Student: The target is an acylphosphatase from Lentilactobacillus: MTLKTISINVTGIVQGVGFRYYTIKAARKLDLTGWVKNLPDGSVQIMATGPAEQLDQFSAVVKKSPAPAGKVTNFTINYLPYHTFDDFNVKY

The starting binder is a nanobody: QVQLQESGGGLVQAGGSLRLSCAASGSLDRFVVVGWYRQAPGKEREFVAGISRKGYTAYADSVKGRFTISRDNDTVYLQMNSLKPEDTAVYYCAARERYQGVTGRARIYWGQGTQVTVSS

Folding the sequences together gives this model.
Amino acid sequence: MTLKTISINVTGIVQGVGFRYYTIKAARKLDLTGWVKNLPDGSVQIMATGPAEQLDQFSAVVKKSPAPAGKVTNFTINYLPYHTFDDFNVKY
Amino acid sequence: QVQLQESGGGLVQAGGSLRLSCAASGSLDRFVVVGWYRQAPGKEREFVAGISRKGYTAYADSVKGRFTISRDNDTVYLQMNSLKPEDTAVYYCAARERYQGVTGRARIYWGQGTQVTVSS
């Protein structure tokens, strides 16, 4: 079992609905580090680092939208070489 | 406040082995991940290896197969085998604390470092 880094991209109703705030809450509840960023095309990009099991749980939360007013219509995930982050926060 | 103290550094010939230890002033259970970083002169600090509280591990590509990270309740170890001159660096222990609630910040604690020198 390994520590991993993932990149997630989501589209849908994911900006202006508190998506980044609720993503941070979900990630910190799972003791993950990384960031969440609004992209100019209206999508959201997420980087997360932690144990593979917690990353799987986190991915499931994101795919169903962590924000009550959000809706994820497309979800992609890529696994990356392990990268460390200090915290989990918004990236601009 | 947590103190991390590295030990086990030194001078070794290429092909040799060293074992680094990182002792915490308390239990390591409060930390999500404890790991090793290194910094060679004139270079940026780089990740070497990390281990989670439940024993999940990660390694930099440059050390895979040669280095092994392990832990017990209050100490993290780095077994370094088949050492090369390019492994020469100051090795730092670092530990990331659990978040205190969803709005709290996690703190990262750093040791003072231990010198590893690999001669050819």
């Amino acid at each position: 079992m390994t520590l991993k880094t993932i990149s997630i991209n989501v589209t849908g109703i994911v900006q202006g609905v508190g998506f980044r705030y609720y993503t941070i809450k979900a990630a910190r509840k799972l003791d993950l580090t990384g960031w969440v960023k609004n992209l100019p095309d209206g999508s959201v990009q997420i980087m997360a680092t932690g144990p593979a099991e917690q990353l799987d749980q986190f991915s499931a939360v994101v795919k169903k939208s962590p924000a009550p007013a959000g809706k994820v219509t497309n979800f992609t995930i890529n696994y990356l070489p392990y990268h460390t982050f200090d915290d989990f926060n918004v990236k601009y | 406040q947590v103190q991390l103290q590295e030990s086990g550094g030194g001078l070794v010939q290429a092909g040799g082995s060293l074992r680094l230890s990182c002792a915490a002033s308390g239990s390591l259970d409060r930390f999500v991940v404890v790991g090793w970083y290194r910094q060679a002169p004139g270079k940026e600090r780089e990740f070497v290896a990390g281990i989670s509280r439940k024993g999940y591990t990660a390694y930099a590509d440059s050390v895979k197969g040669r280095f092994t990270i392990s832990r017990d309740n209050d100490t993290v170890y780095l077994q370094m085998n088949s050492l090369k001159p390019e492994d020469t660096a100051v090795y730092y222990c670092a530990a990331r604390e659990r978040y205190q609630g969803v709005t709290g910040r996690a703190r990262i604690y750093w040791g003072q470092g231990t010198q590893v020198t690999v001669s050819s």

Which site are we looking at?

Tutor: It spans the target's Met1 to Leu3, a helix bearing Lys25, Arg28 and Lys29, the adjoining Asp31 to Thr33, Pro51, and a stretch from Tyr82 to Asn89. Numbering is sequential along each chain, with no antibody scheme. Every structure and outcome here is computed, not measured. The starting nanobody, which has no reliable pose, serves as the current lead.

Student: Would Gly104→Ser, in the nanobody's CDR3, bind more weakly than the current lead, or more strongly?

Tutor: Probably neither; the predictions are roughly equal. The variant finds a pose, but Ser104 only grazes target Arg28. The edit is not kept.

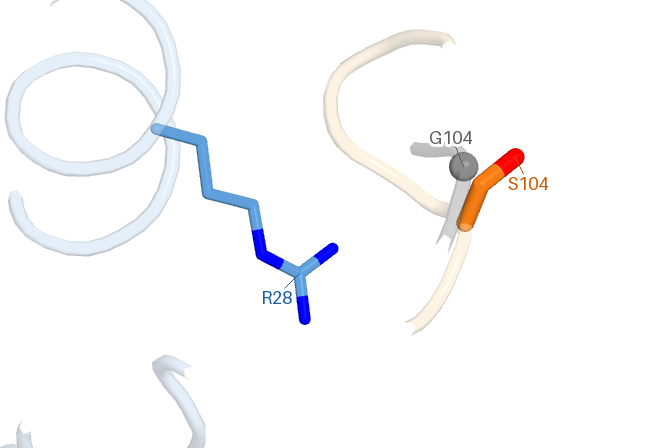
Gly104→Ser near target Arg28, with the old side chain gray, the new one orange and target residues blue. Dashes in these pictures mark polar contacts in a single prediction; the text follows the consensus of the predictions, so the two can differ.

Student: Is Thr57→Ser, in CDR2, predicted to strengthen or weaken binding?

Tutor: To weaken it. Threonine loses a methyl group, but neither design has a dependable pose, so contacts cannot say why that matters.

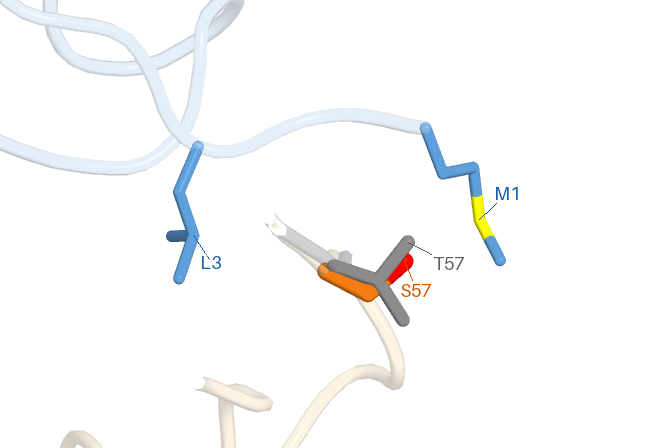
Thr57→Ser with target Met1 and Leu3.

Student: With Tyr99→Pro in CDR3, would the nanobody lose grip?

Tutor: Yes, its predicted grip loosens. Proline removes an aromatic ring and restricts the backbone, though with both poses uncertain, no particular contact can be blamed.

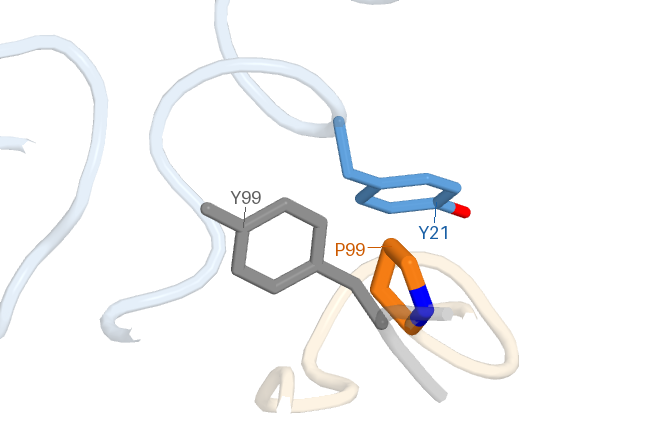
Tyr99→Pro near target Tyr21, with the old binder laid onto the new pose.

Student: Does Tyr56→His, in CDR2, leave binding unchanged?

Tutor: Yes, about unchanged in the prediction. A pose emerges, with His56 against target Met1, Thr2, Leu3 and Pro51 and hydrogen-bonded to Glu53. That brings no clear gain, so tyrosine stays.

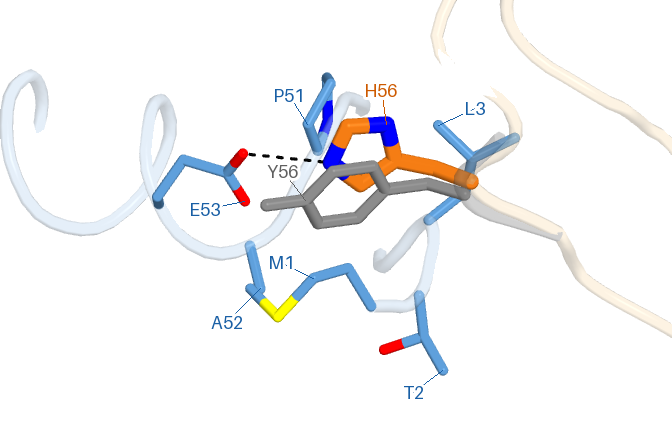
Tyr56→His with target Met1, Thr2, Leu3, Pro51 and Glu53.

Student: Does Ile108→Arg, in CDR3, retain, exceed or fall short of the current lead's binding?

Tutor: It is predicted to exceed it. Where there was no settled pose, Arg108 forms a salt bridge with target Asp86 and a hydrogen bond to the Phe85 backbone. Isoleucine's side chain can do neither, which plausibly explains the gain. This becomes the current lead.

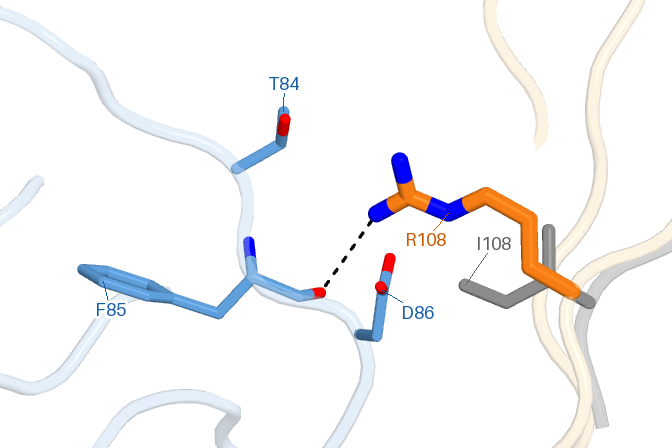
Ile108→Arg with target Thr84, Phe85 and Asp86.

Student: Would Thr103→Asp, in CDR3, bind more weakly or more strongly?

Tutor: More weakly, the prediction suggests. Thr103 only brushes target Arg28, and with aspartate the pose becomes uncertain. An acid near arginine sounds attractive, and the contacts don't explain the loss.

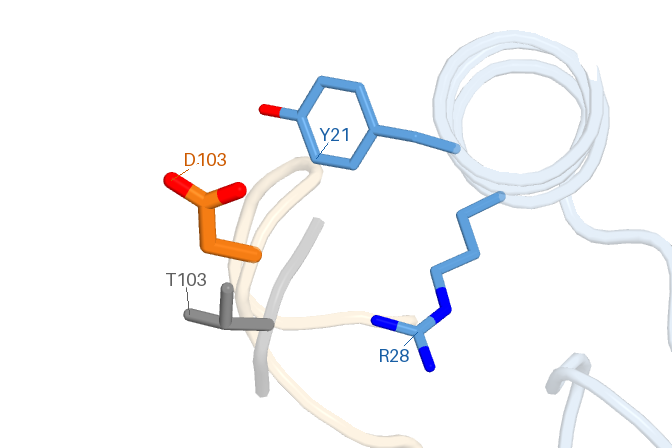
Thr103→Asp with target Tyr21 and Arg28.

Student: Are Thr103→Ser, Ala106→Val and Arg108→Thr, all in CDR3, together predicted to strengthen or weaken binding?

Tutor: To weaken it greatly, leaving no reliable pose. Thr103 and Ala106 make only glancing contacts, whereas Arg108 holds target Phe85 and Asp86. Losing that arginine is the likeliest cause, though the edits are not separated.

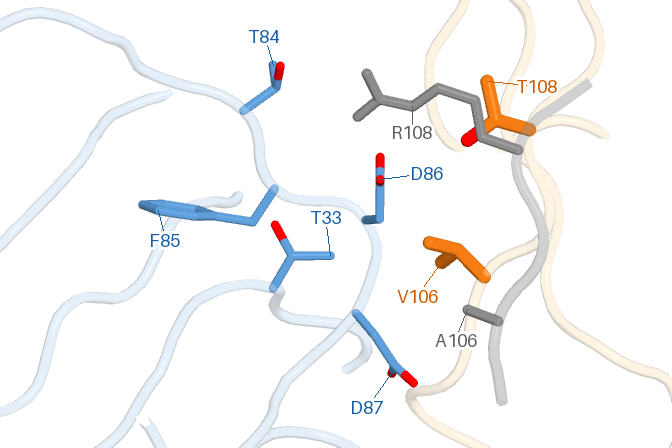
Ala106→Val and Arg108→Thr with target Phe85, Asp86 and Asp87.

Student: Would Ser52→Asn in CDR2 with Arg98→His in CDR3 cost the nanobody its grip?

Tutor: Yes, its modelled grip loosens sharply, and the pose is no longer dependable. Ser52 merely skims target Leu3, and Arg98 target Asp31, so the contacts offer little explanation.

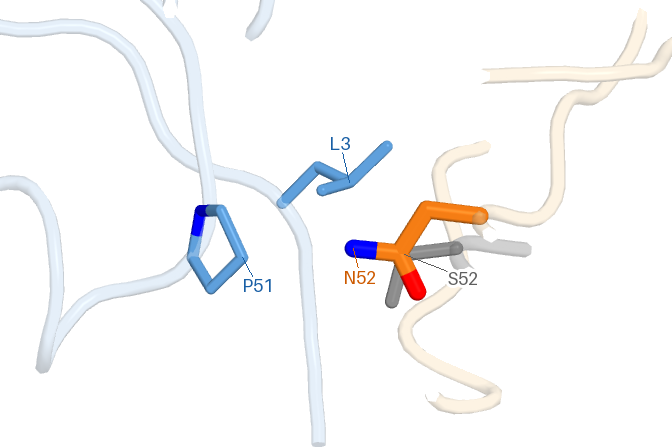
Ser52→Asn with target Leu3 and Pro51.

Student: Do Val32→Ile and Val33→Ile in CDR1, plus Gly101→Leu in CDR3, leave binding unchanged?

Tutor: No, predicted binding drops steeply, with no settled pose. Val32 rests against target Asp31, while Val33 grazes target Tyr82 and Gly101 target Arg28. All three replacements add bulk, so crowding is possible, but none can be singled out.

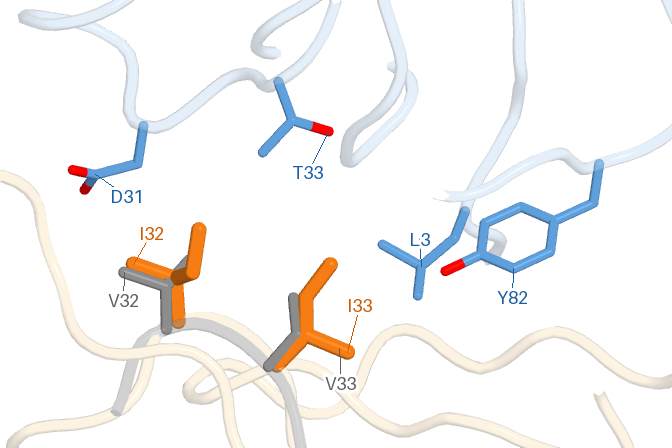
Val32→Ile and Val33→Ile with target Leu3, Asp31, Thr33 and Tyr82.

Student: Does Tyr56→Ile with Tyr99→Pro retain, exceed or fall short of the current lead's binding?

Tutor: It falls far short in the prediction, with no trustworthy pose. Tyr56 covers target Met1 to Leu3 and Pro51 and hydrogen-bonds to Glu53. Tyr99 lies against target Arg28, Asp31, Leu32 and Asp87, and hydrogen-bonds to the backbones of Leu32 and Phe88. Proline cannot replace those bonds and was unfavorable alone, making it the stronger suspect.

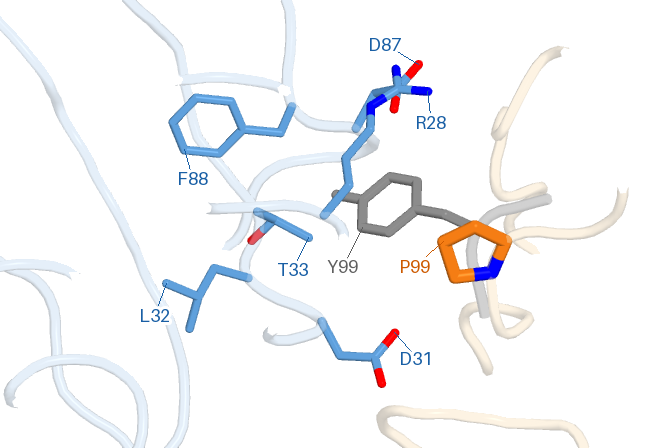
Tyr99→Pro, laid onto the earlier design's pose, with target Arg28, Asp31, Leu32, Asp87 and Phe88.

Student: Would Val32→Ser, Gly104→Ser and Ala106→Thr together bind more weakly or more strongly?

Tutor: More strongly, by the prediction, and all three carry forward. Thr106 packs against target Asp87, which alanine scarcely reached, and that may help. Other contacts thin out: Ser32 only brushes target Asp31, position 104 loses its backbone hydrogen bond to target Arg28, Val102 leaves target Tyr21, and Arg108 loses its bond to target Phe85. The contacts only partly explain the gain.

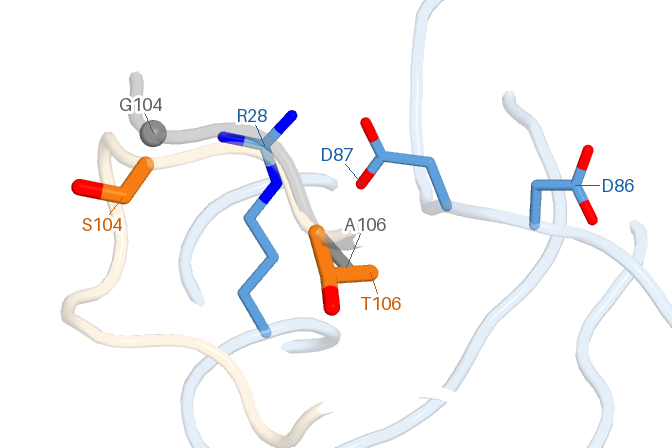
Ala106→Thr and Gly104→Ser with target Arg28, Asp86 and Asp87.

Student: Is Val33→Asp with Gly101→His predicted to strengthen or weaken binding?

Tutor: To strengthen it, making this the current lead. Val33 grazed target Leu3 and Tyr82, but neither new residue touches the target steadily. Instead, hydrogen bonds appear elsewhere: Arg96 to the target's Asp31 backbone, the Ser104 backbone to target Arg28, and Arg108 to the target's Phe85 backbone. The pair may act indirectly, by settling the loops.

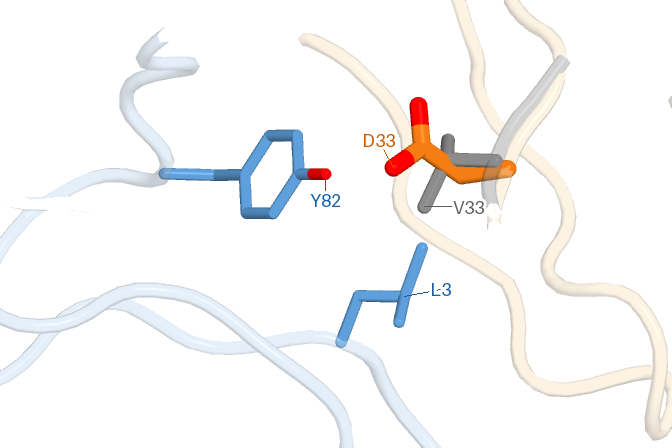
Val33→Asp with target Leu3 and Tyr82.

Student: With Gly50→Phe in CDR2 and Arg96→Asp in CDR3, would the grip loosen?

Tutor: Yes, the predicted grip loosens drastically, and no clear pose remains. Arg96 forms a salt bridge with target Asp31 and lies against Thr33 and Asp86, so aspartate would put a negative charge among acids. Phenylalanine may also crowd target Leu3, which Gly50 just reaches. Either could be responsible.

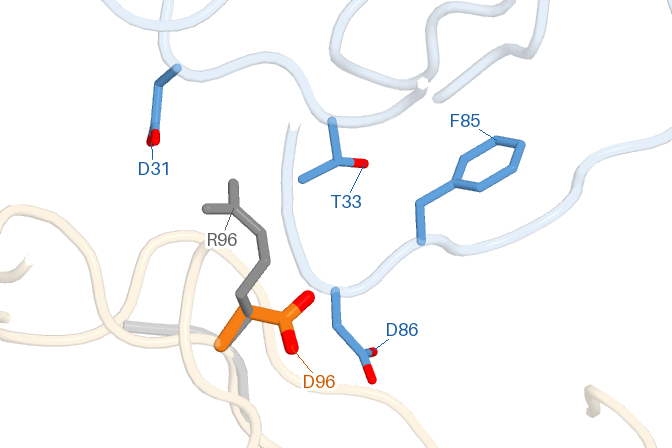
Arg96→Asp, laid onto the earlier design's pose, with target Asp31, Thr33, Phe85 and Asp86.

Student: Does Arg98→Pro leave binding unchanged?

Tutor: No, predicted binding goes up, and proline joins the current lead. Both residues only skim target Asp31, so contacts don't account for it. Proline may stiffen CDR3 in a useful shape.

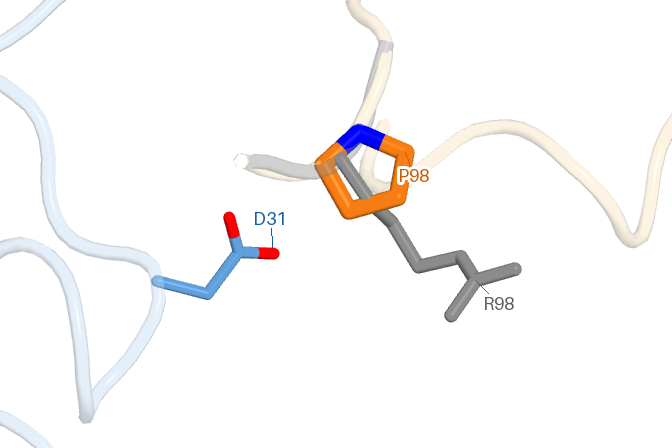
Arg98→Pro with target Asp31.

Student: Do Ser32→Gly, Gly50→Asp and Arg108→Tyr together retain, exceed or fall short of the current lead's binding?

Tutor: They are predicted to fall far short, without a reliable pose. Glycine cannot make the hydrogen bond Ser32 now forms with target Asp31, tyrosine cannot form Arg108's salt bridge with target Asp86, and Asp50 brings charge near the greasy target Leu3. Any of these could contribute.

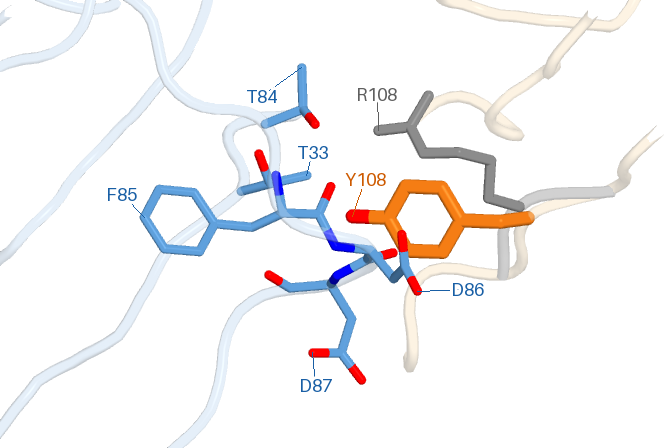
Arg108→Tyr, laid onto the earlier design's pose, with target Phe85, Asp86 and Asp87.

Student: Would Thr103→Asp, made on the current lead, bind more weakly or more strongly?

Tutor: Probably neither; predicted binding is about equal, and threonine stays. Thr103 grazes target Arg28, while Asp103 lightly touches Tyr21, Lys25 and Arg28 without a salt bridge. The edit's earlier cost evidently depends on the surrounding sequence, but it helps in neither setting.

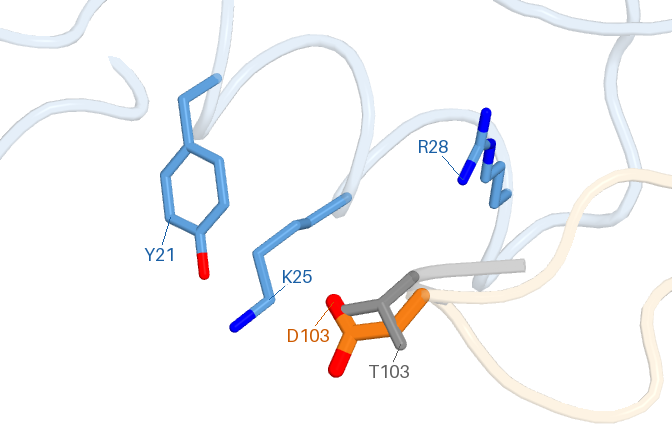
Thr103→Asp with target Tyr21, Lys25 and Arg28.

Student: Is Ser52→Asn with Tyr56→Ile predicted to strengthen or weaken binding?

Tutor: To strengthen it, and both are kept. Ile56 preserves tyrosine's packing on target Met1, Thr2 and Leu3 but leaves Pro51, which Asn52 now brushes along with Leu3. Thr57 loses a backbone hydrogen bond to target Leu3, while Arg96 and Arg108 gain packing on target Asp86, perhaps through a small shift in seating. Both edits appeared in much poorer variants, so their partners or the background probably mattered there.

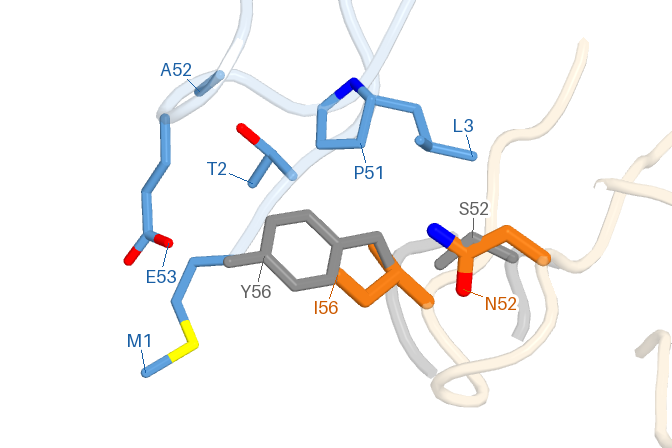
Tyr56→Ile and Ser52→Asn with target Met1, Thr2, Leu3 and Pro51.

Student: Would Arg105→Asn, in CDR3, make the nanobody lose grip?

Tutor: Yes, its predicted grip loosens greatly, and the pose becomes uncertain. Arg105 sits near the like charge of target Arg28 but forms a salt bridge with Asp87. Neutral asparagine removes both effects, suggesting that the bridge outweighs the repulsion.

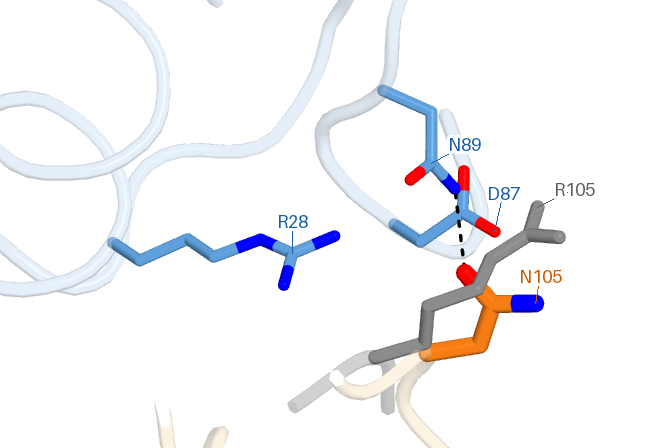
Arg105→Asn with target Arg28, Asp87 and Asn89.

Student: Do Thr57→Val and Ala58→Trp in CDR2, plus Tyr99→Trp, leave binding unchanged?

Tutor: No, predicted binding falls heavily, with no dependable pose. Thr57 only skims target Leu3, but Ala58 fits against Leu3 and Tyr82, where tryptophan may be too large. Trp99 also lacks tyrosine's hydroxyl, the likely link to the target backbone at Leu32 and Phe88. Their separate effects are unknown.

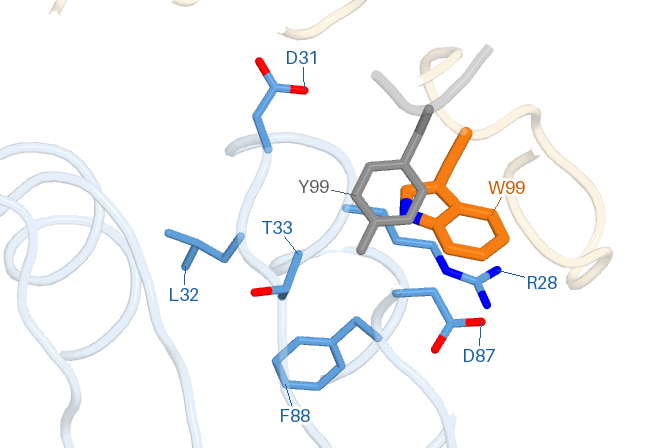
Tyr99→Trp, laid onto the earlier design's pose, with target Arg28, Asp31, Leu32, Asp87 and Phe88.

Student: Which design comes out best overall?

Tutor: The one carrying Val32→Ser, Val33→Asp, Ser52→Asn, Tyr56→Ile, Arg98→Pro, Gly101→His, Gly104→Ser, Ala106→Thr and Ile108→Arg. It is predicted to bind far better than the start, with a confidently modelled interface.

Its sequence is: QVQLQESGGGLVQAGGSLRLSCAASGSLDRFSDVGWYRQAPGKEREFVAGINRKGITAYADSVKGRFTISRDNDTVYLQMNSLKPEDTAVYYCAAREPYQHVTSRTRRYWGQGTQVTVSS

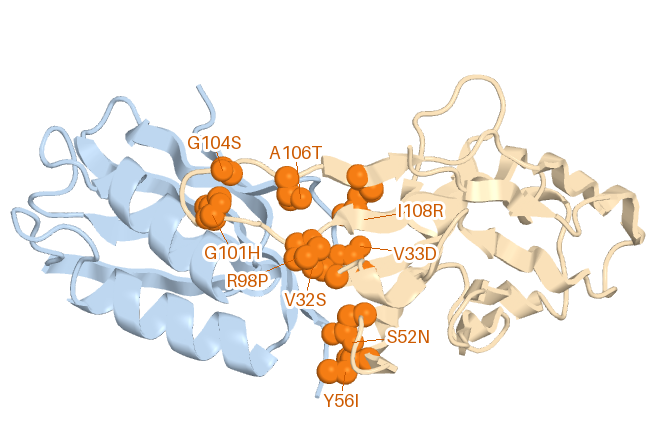
The whole final complex, with the target pale blue, the binder pale orange and side chains that differ from the start as orange spheres.

Student: So what does this target want from a binder?

Tutor: The predictions favor positive side chains facing its acids: binder Arg96 at target Asp31, Arg105 at Asp87 and Arg108 at Asp86. Single edits support the latter two, while the case for Arg96 rests on its contacts and a paired edit. They also favor tyrosine at binder position 99, where it reaches the target's Leu32 and Phe88 backbone. Small polar residues accompany these, with Ser32 bonding to target Asp31 and Thr106 resting on target Asp87.

Around that center, binder Val102 lies against target Lys25, Arg28 and Lys29, and the backbones of Val102 and Ser104 hydrogen-bond to Arg28. Modest nonpolar side chains, binder Ile56 and Ala58, cover the patch around target Leu3. Framework Phe47 packs on target Tyr82 and Thr84, and Tyr37 hydrogen-bonds to Thr84, though neither was varied. Proline at binder position 98 is favored despite making little contact.

The predictions argue against removing the three arginines or replacing Tyr99 and, less certainly, against bulky residues at binder positions 50 and 58. An acid at binder position 103 offers no predicted gain, even beside the target's positive helix.